The target is an Hcp1 family type VI secretion system effector from Alphaproteobacteria.

Target sequence: MAIYLKYDTIKGNVTAEGFKEWIELGSFQWGVGRGIGSAHGSEGVRESSEPSLSEVSVTKMLDKSSNDLLTAALHGKPVKAEIVFTRTKSGGGGVEEFLRYELSNTMTSGYSISSGGDRPSESLSLNFTKVMVKNSVAKLDNTGEPVSMTYDLSTAKNA

Starting minibinder sequence: GDDDDDPNDMYFNAALRDKGKWYFFQFRIRPSGRVDLFVMVDDDDEGLKASVKFDRKKKILDVRIEGYGDFRFKIDPRRYRLTFEAQ

In silico complex, binder last:
Amino acid sequence: MAIYLKYDTIKGNVTAEGFKEWIELGSFQWGVGRGIGSAHGSEGVRESSEPSLSEVSVTKMLDKSSNDLLTAALHGKPVKAEIVFTRTKSGGGGVEEFLRYELSNTMTSGYSISSGGDRPSESLSLNFTKVMVKNSVAKLDNTGEPVSMTYDLSTAKNA
Amino acid sequence: GDDDDDPNDMYFNAALRDKGKWYFFQFRIRPSGRVDLFVMVDDDDEGLKASVKFDRKKKILDVRIEGYGDFRFKIDPRRYRLTFEAQ
Repeated sequence: MAIYLKYDTIKGNVTAEGFKEWIELGSFQWGVGRGIGSAHGSEGVRESSEPSLSEVSVTKMLDKSSNDLLTAALHGKPVKAEIVFTRTKSGGGGVEEFLRYELSNTMTSGYSISSGGDRPSESLSLNFTKVMVKNSVAKLDNTGEPVSMTYDLSTAKNA
Repeated sequence: GDDDDDPNDMYFNAALRDKGKWYFFQFRIRPSGRVDLFVMVDDDDEGLKASVKFDRKKKILDVRIEGYGDFRFKIDPRRYRLTFEAQ
């Protein structure tokens, strides 16, 4: 399993086929939630608030993308970012993408670097106005078909 | 939501590399506090036995993956963030 980031034109150290010069990630986190109200009285209608989406949080080891990512955190304009999760196919026969995030109007809202002894680790927070999530893991949805959804924060609706 | 709304319905994707292995987690934390868990270790998602406990007061998820180990996450429900706690 490997997780790759493409951040606009910023080049990283990845050499894998199909991901040349992407940025290799060491971790990924993203969350979403909403409040769900209880039904009241005779009406029985549930209320829900607008969804709240976290920024995407990632870590990576220091590589040739690091100076450009720091510049993006300080001065960058909104760009496209893509994060792709890959795995080896069951029973062999190559690799496949199983989860994809496409972030629109992405800005690096936080950047930090730390070293616990070896190669420095970098932490990035990615703010965005729209996210597309494509999930191709059959066991998650029991159908085997890719499932995608898009949420646009600028209009507060699924697009 | 409002103060009268019950706990959030929360969804998290997290992935981390630990001791040369990749761990991928999907959590859905329902308003009741029940947690749905999906886990992969490296490229293996078949035959894995995993359990999850959610301490709603401390906002801690404890995951046990048989044959691989225990994982603890802290939740910030205001920001919908998960933090992996080593150990």

Nothing here is measured in a lab: every structure and every outcome is a computed prediction.

## Positions 80 and 81

Are Y80N and R81L, in the binder's seventh strand, worth making? Probably not; binding is predicted to fall.

In the starting design, our first incumbent, Y80 lies against target G31, V32, G33 and S52, while R81 forms a salt bridge with target E55. The variant cannot be placed reliably on the target, so we can only suspect that it misses the ring, the charge or both.

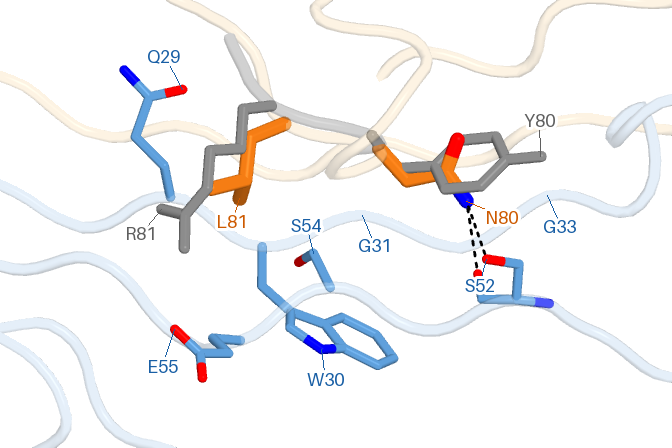
Y80N and R81L near target Q29, G31, S52 and E55, with old side chains gray, new ones orange and target residues blue. The close-ups each come from a single predicted structure, whose polar contacts are dashed; the text follows the consensus of the predictions, so the two can differ.

## Positions 38 and 80

Is pairing F38Y, in the binder's third strand, with Y80M bad news? No, it is good news for predicted binding, and both substitutions enter the incumbent.

Y38 only grazes target L140, which F38 rests against. M80 keeps the tyrosine's packing partners and adds target S54, although hydrogen bonds from binder positions 80 and 9 to target Q29 and R34, respectively, disappear. Flexible methionine may fit this patch of small residues better, but either substitution could be responsible.

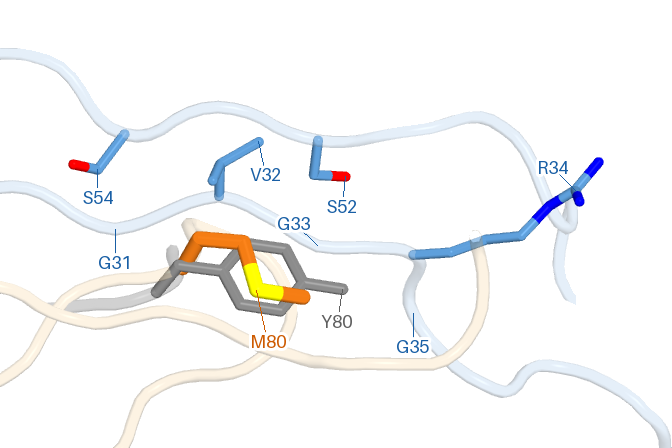
Y80M beside target G31, V32, G33, S52 and S54.

## Positions 22 and 80

Do W22S and M80T do anything to binding at all? Yes, they are predicted to weaken it.

W22, in the binder's second strand, covers target M1, I3, L25, G26 and S27; serine reaches only M1. T80 hydrogen-bonds to target S52 but gives up G31, G33 and S54. Both side chains shrink, and new polar contacts apparently cannot repay the lost packing.

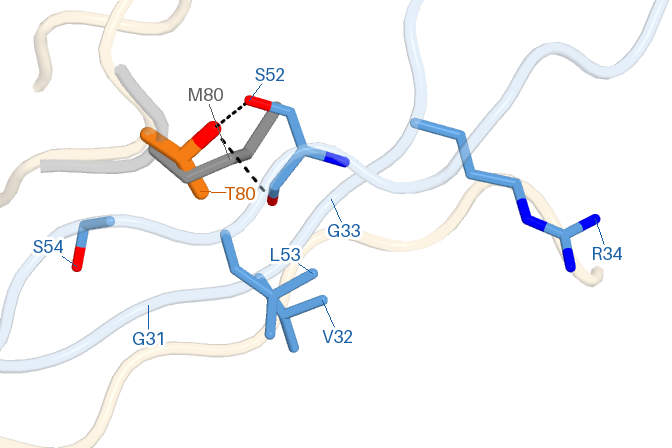
M80T beside target G31, V32, S52 and S54.

## Position 42

Is D42G, in a binder loop, likely to hurt the interaction? No, the predicted interaction stays about the same, and the incumbent stands.

D42 has no stable partner on the target, and glycine merely brushes target M1. Neighboring binder D43 gains packing and a hydrogen bond with target T88, to no evident benefit.

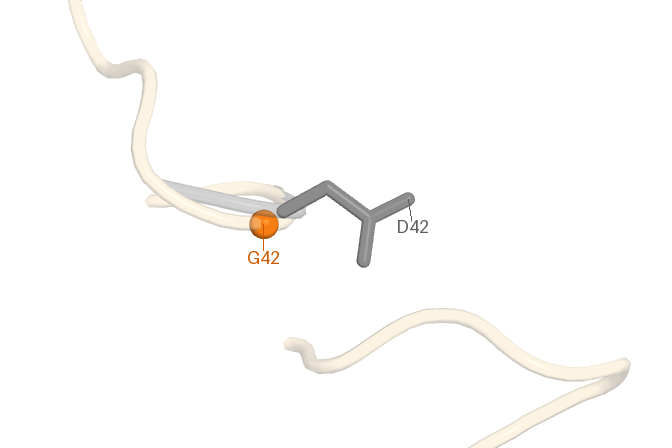
D42G, with no target residue close enough to draw.

## Positions 38 and 81

After Y38W and R81S, does the binder attach better than before? No, it is predicted to attach far less well.

Tryptophan spreads over target V137, K139 and L140, making more contact than tyrosine, while serine gives up the salt bridge to target E55. The lost charge pair is a plausible cause, though the bulky ring may also contribute.

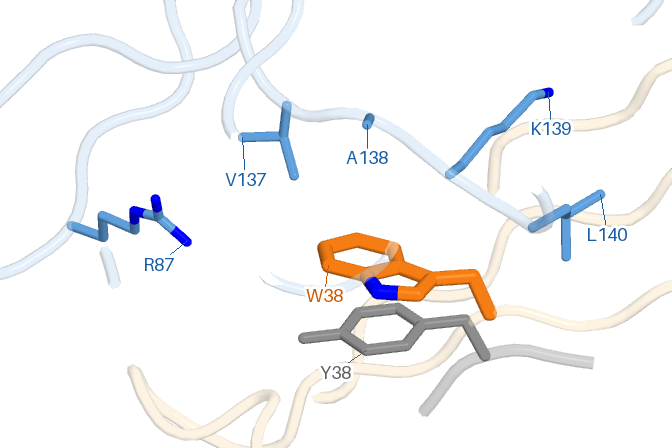
Y38W beside target V137, K139 and L140.

## Positions 14 and 42

Do A14N and D42G leave the target bound more firmly than the incumbent does? Yes, more firmly in the prediction, and both are carried forward.

In the binder's first strand, A14 hardly reaches target F28 and Q29, whereas the longer, polar asparagine settles against Q29. Binder D43 again engages target T88, and binder D45 gains a salt bridge to target R87. Since D42G alone is neutral, A14N probably supplies the gain, by itself or with the glycine's help.

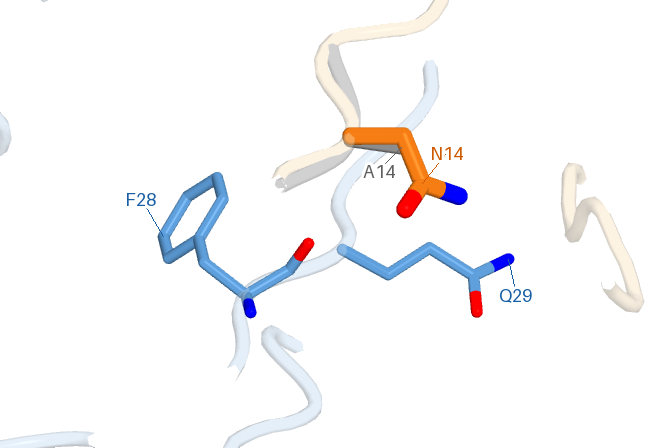
A14N beside target F28 and Q29.

## Positions 8 and 38

Would N8H and Y38H be worthwhile for the binder? Probably not; a drop in binding is predicted.

In a loop, H8 keeps the asparagine's contact with target R34 and adds G35. In this incumbent Y38 leans on target V137 and K139, but the smaller, more polar histidine finds no lasting partner. Binder Q26 and M40 also lose target L140 and R87, respectively. These losses may outweigh the loop's gain.

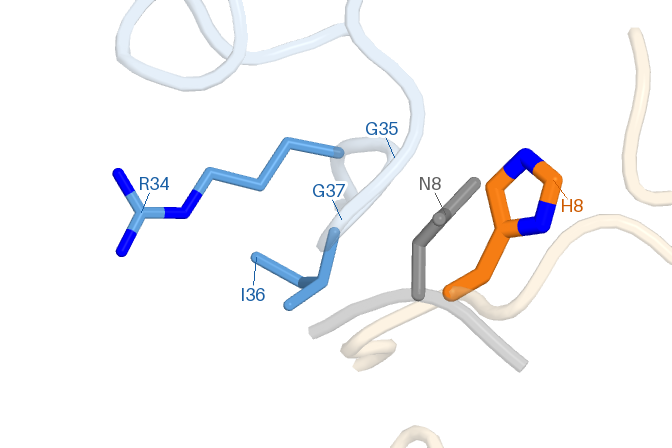
N8H beside target R34, G35 and I36.

## Positions 10 and 24

Are M10I and F24R bad news for the binder? Yes, very bad news: predicted binding falls sharply.

I10, in the first strand, picks up target I36, where methionine only skims V32 and G33. F24, in the second, nestles among target M1, F85, F98 and L99, and arginine retains just F85. Putting a charge in that hydrophobic patch is the likelier problem.

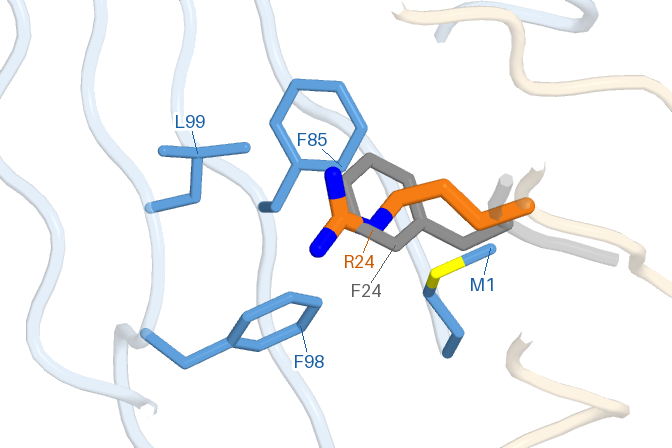
F24R among target M1, F85, F98 and L99.

## Position 16

Does L16F, in the binder's first strand, affect binding at all? Yes, it is predicted to strengthen it, and it joins the incumbent.

Leucine makes glancing contact with target S27, and phenylalanine with G26 and S27. So small a difference does not explain the gain.

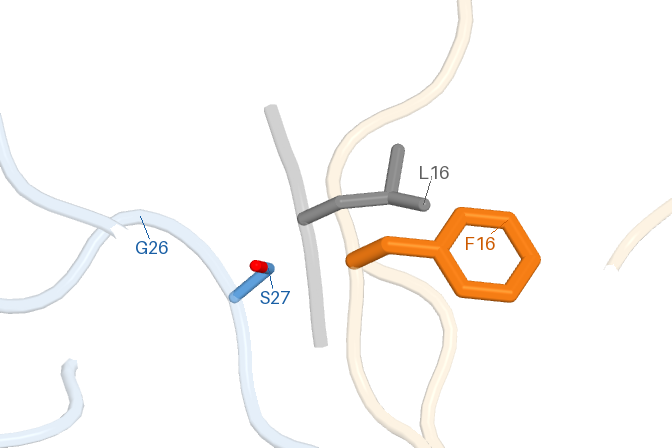
L16F beside target G26 and S27.

## Positions 45 and 78

Are the binder loop substitutions D45P and R78E likely to hurt the interaction? Yes, they are expected to hurt it.

Uncharged proline cannot keep the aspartate's salt bridge to target R87. E78 only brushes target S52, while R78 has no consistent contact. The broken bridge or a stiffer loop could account for the decline, despite contacts gained elsewhere.

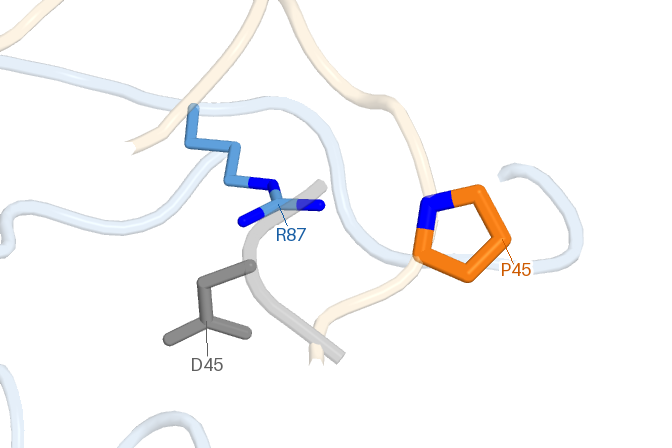
D45P near target R87, with the old binder laid onto the new pose.

## Position 45

With D45E, does the binder attach better than before? No, the modelled attachment is weaker.

Both acids form a salt bridge with target R87, so the contacts leave this unexplained. Perhaps the longer glutamate pays more to hold still; keeping the charge is evidently not enough.

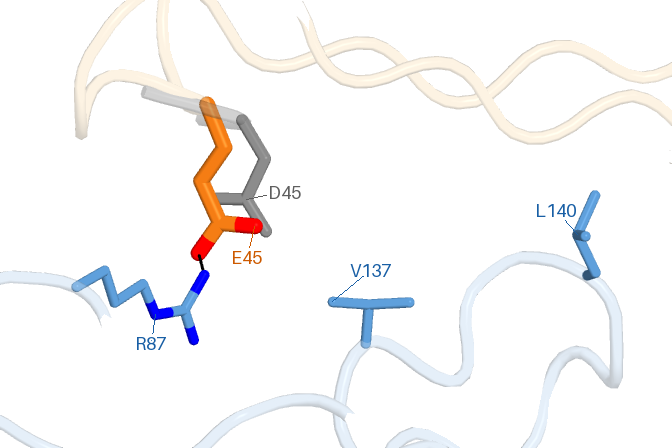
D45E near target R87, V137 and L140.

## Positions 80 and 82

Do M80N and L82T leave the target held more firmly than the incumbent does? No, less firmly, according to the prediction.

N80 makes hydrogen bonds with target S52 and S54, but its packing narrows to G31 and V32. T82 loses the leucine's backbone hydrogen bond to target Q29. As with threonine, a short polar residue at binder position 80 seems a poor trade, though it is never tested alone.

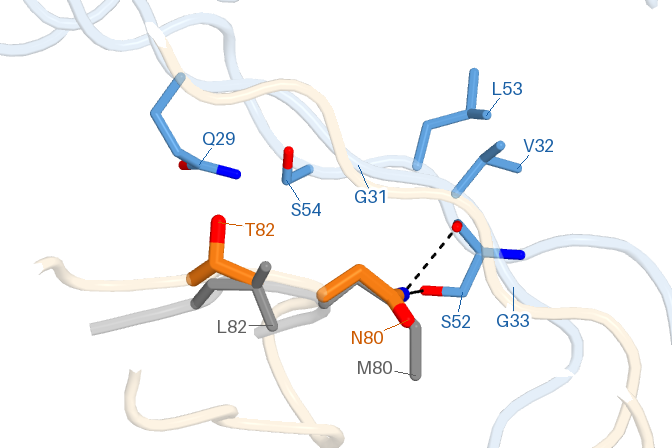
M80N and L82T beside target Q29, G31, V32, S52 and S54.

## Positions 24 and 43

Is it worth giving the binder F24K and D43L? Probably not; binding is predicted to fall steeply.

Lysine puts a charge where F24 meets the target's hydrophobic patch. Leucine replaces a loop aspartate that hydrogen-bonds to the backbone of target M1 and rests against R87 and T88. Either could be costly, but no trustworthy arrangement of the complex emerges to inspect.

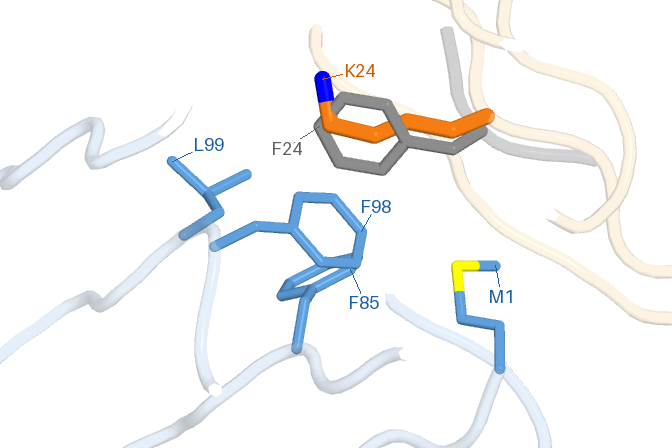
F24K with target M1, F85, F98 and L99.

## Positions 12 and 22

Do F12L and W22L spell bad news for the binder? Yes, a large loss of binding is predicted.

F12, in the first strand, lies on target G31, which leucine scarcely reaches. L22 contacts target M1, A2 and I3, but loses G26, S27 and the tryptophan's hydrogen bond to the M1 backbone. Flat rings may cover these glycine-bearing surfaces better than branched side chains can.

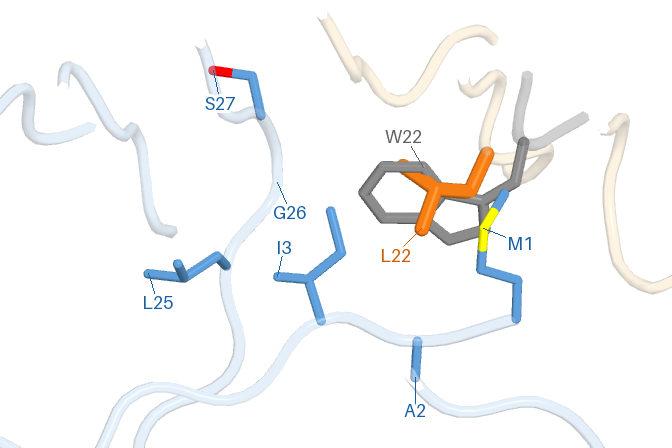
W22L beside target M1, A2, I3, G26 and S27.

## Positions 15 and 17

Do A15V and R17E, in the binder's first strand, change binding at all? Yes, computed binding weakens.

Valine keeps the alanine's backbone hydrogen bond with target F28 and adds packing against I3, F28 and F85. Binder position 17 makes only faint contact either way. The contacts give no clear cause; valine might crowd the strand, or target E24 might repel the glutamate.

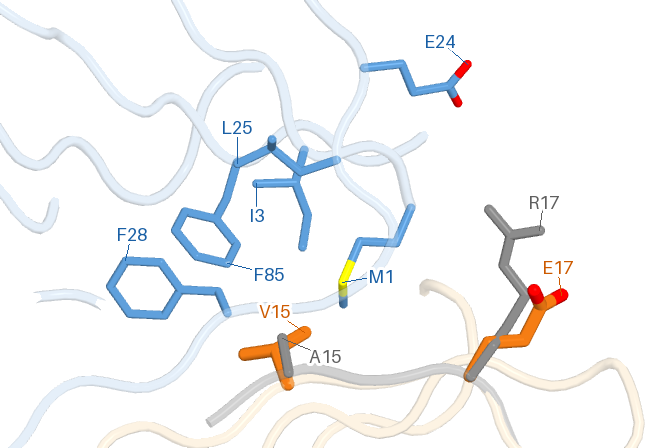
A15V and R17E near target I3, E24, F28 and F85.

## Positions 15 and 16

Are A15P and F16L likely to harm the interaction? Yes, they are predicted to harm it greatly.

Proline packs much as valine does, but it lacks a backbone NH. The backbone hydrogen bond to target F28 vanishes, as does the one between binder N13 and target W30. Broken strand pairing probably matters, although F16L also undoes an earlier gain and loses its light touch on target G26 and S27.

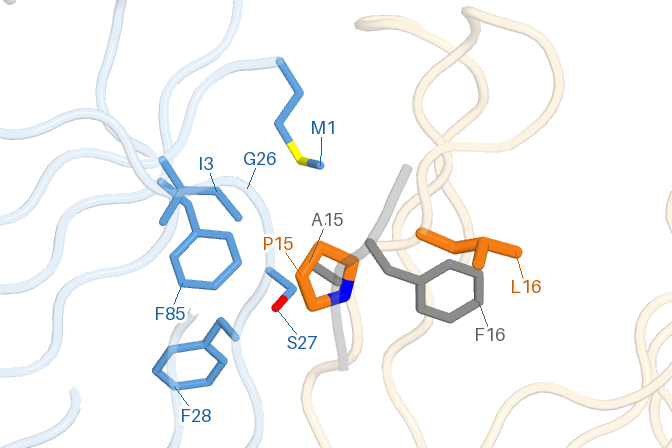
A15P and F16L near target I3, G26, S27, F28 and F85.

## Position 42 again

After G42W, does the binder attach better than before? No, it is expected to attach less well.

Both residues only graze target M1, and binder Y11 even gains a hydrogen bond to target N135. The contacts do not explain the decline; the loop may accommodate a bulky ring poorly.

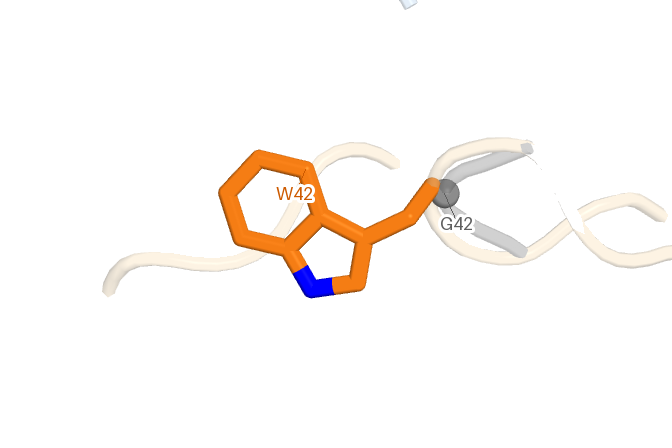
G42W, with no target residue near enough to show.

## The design and its target

The best design overall carries A14N, L16F, F38Y, D42G and Y80M. It is predicted to bind far better than the start, with a confidently modelled interface.

Final sequence: GDDDDDPNDMYFNNAFRDKGKWYFFQFRIRPSGRVDLYVMVGDDDEGLKASVKFDRKKKILDVRIEGYGDFRFKIDPRRMRLTFEAQ

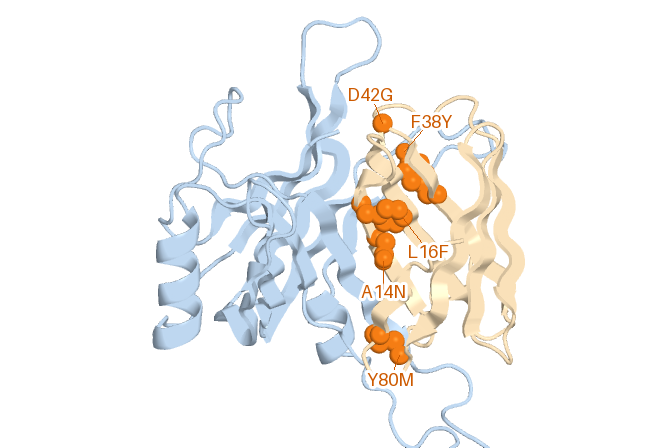
The final complex, with the target pale blue, the binder pale orange and side chains that differ from the start as orange spheres.

The predictions favor a binder strand whose backbone at Y11, N13 and A15 pairs with target V32, W30 and F28, with asparagine at binder position 14 and phenylalanine at 16. Around it, they favor broad nonpolar packing: binder F12 on target G31, W22 over target M1, I3, G26 and S27, F24 among target F85, F98 and L99, Y38 against target V137, and M80 across target G31 to G33, S52 and S54. Charged binder residues complete the interface, with D43 meeting the backbone of target M1, D45 pairing with target R87, and R81 with target E55.

In the binder, the predictions disfavor proline in the pairing strand, positive charge at 24, smaller residues at 12 and 22, short polar ones at 80, replacement of D45 or R81, and tryptophan at 42. Many of these lessons come from paired substitutions, so each position's share remains an inference.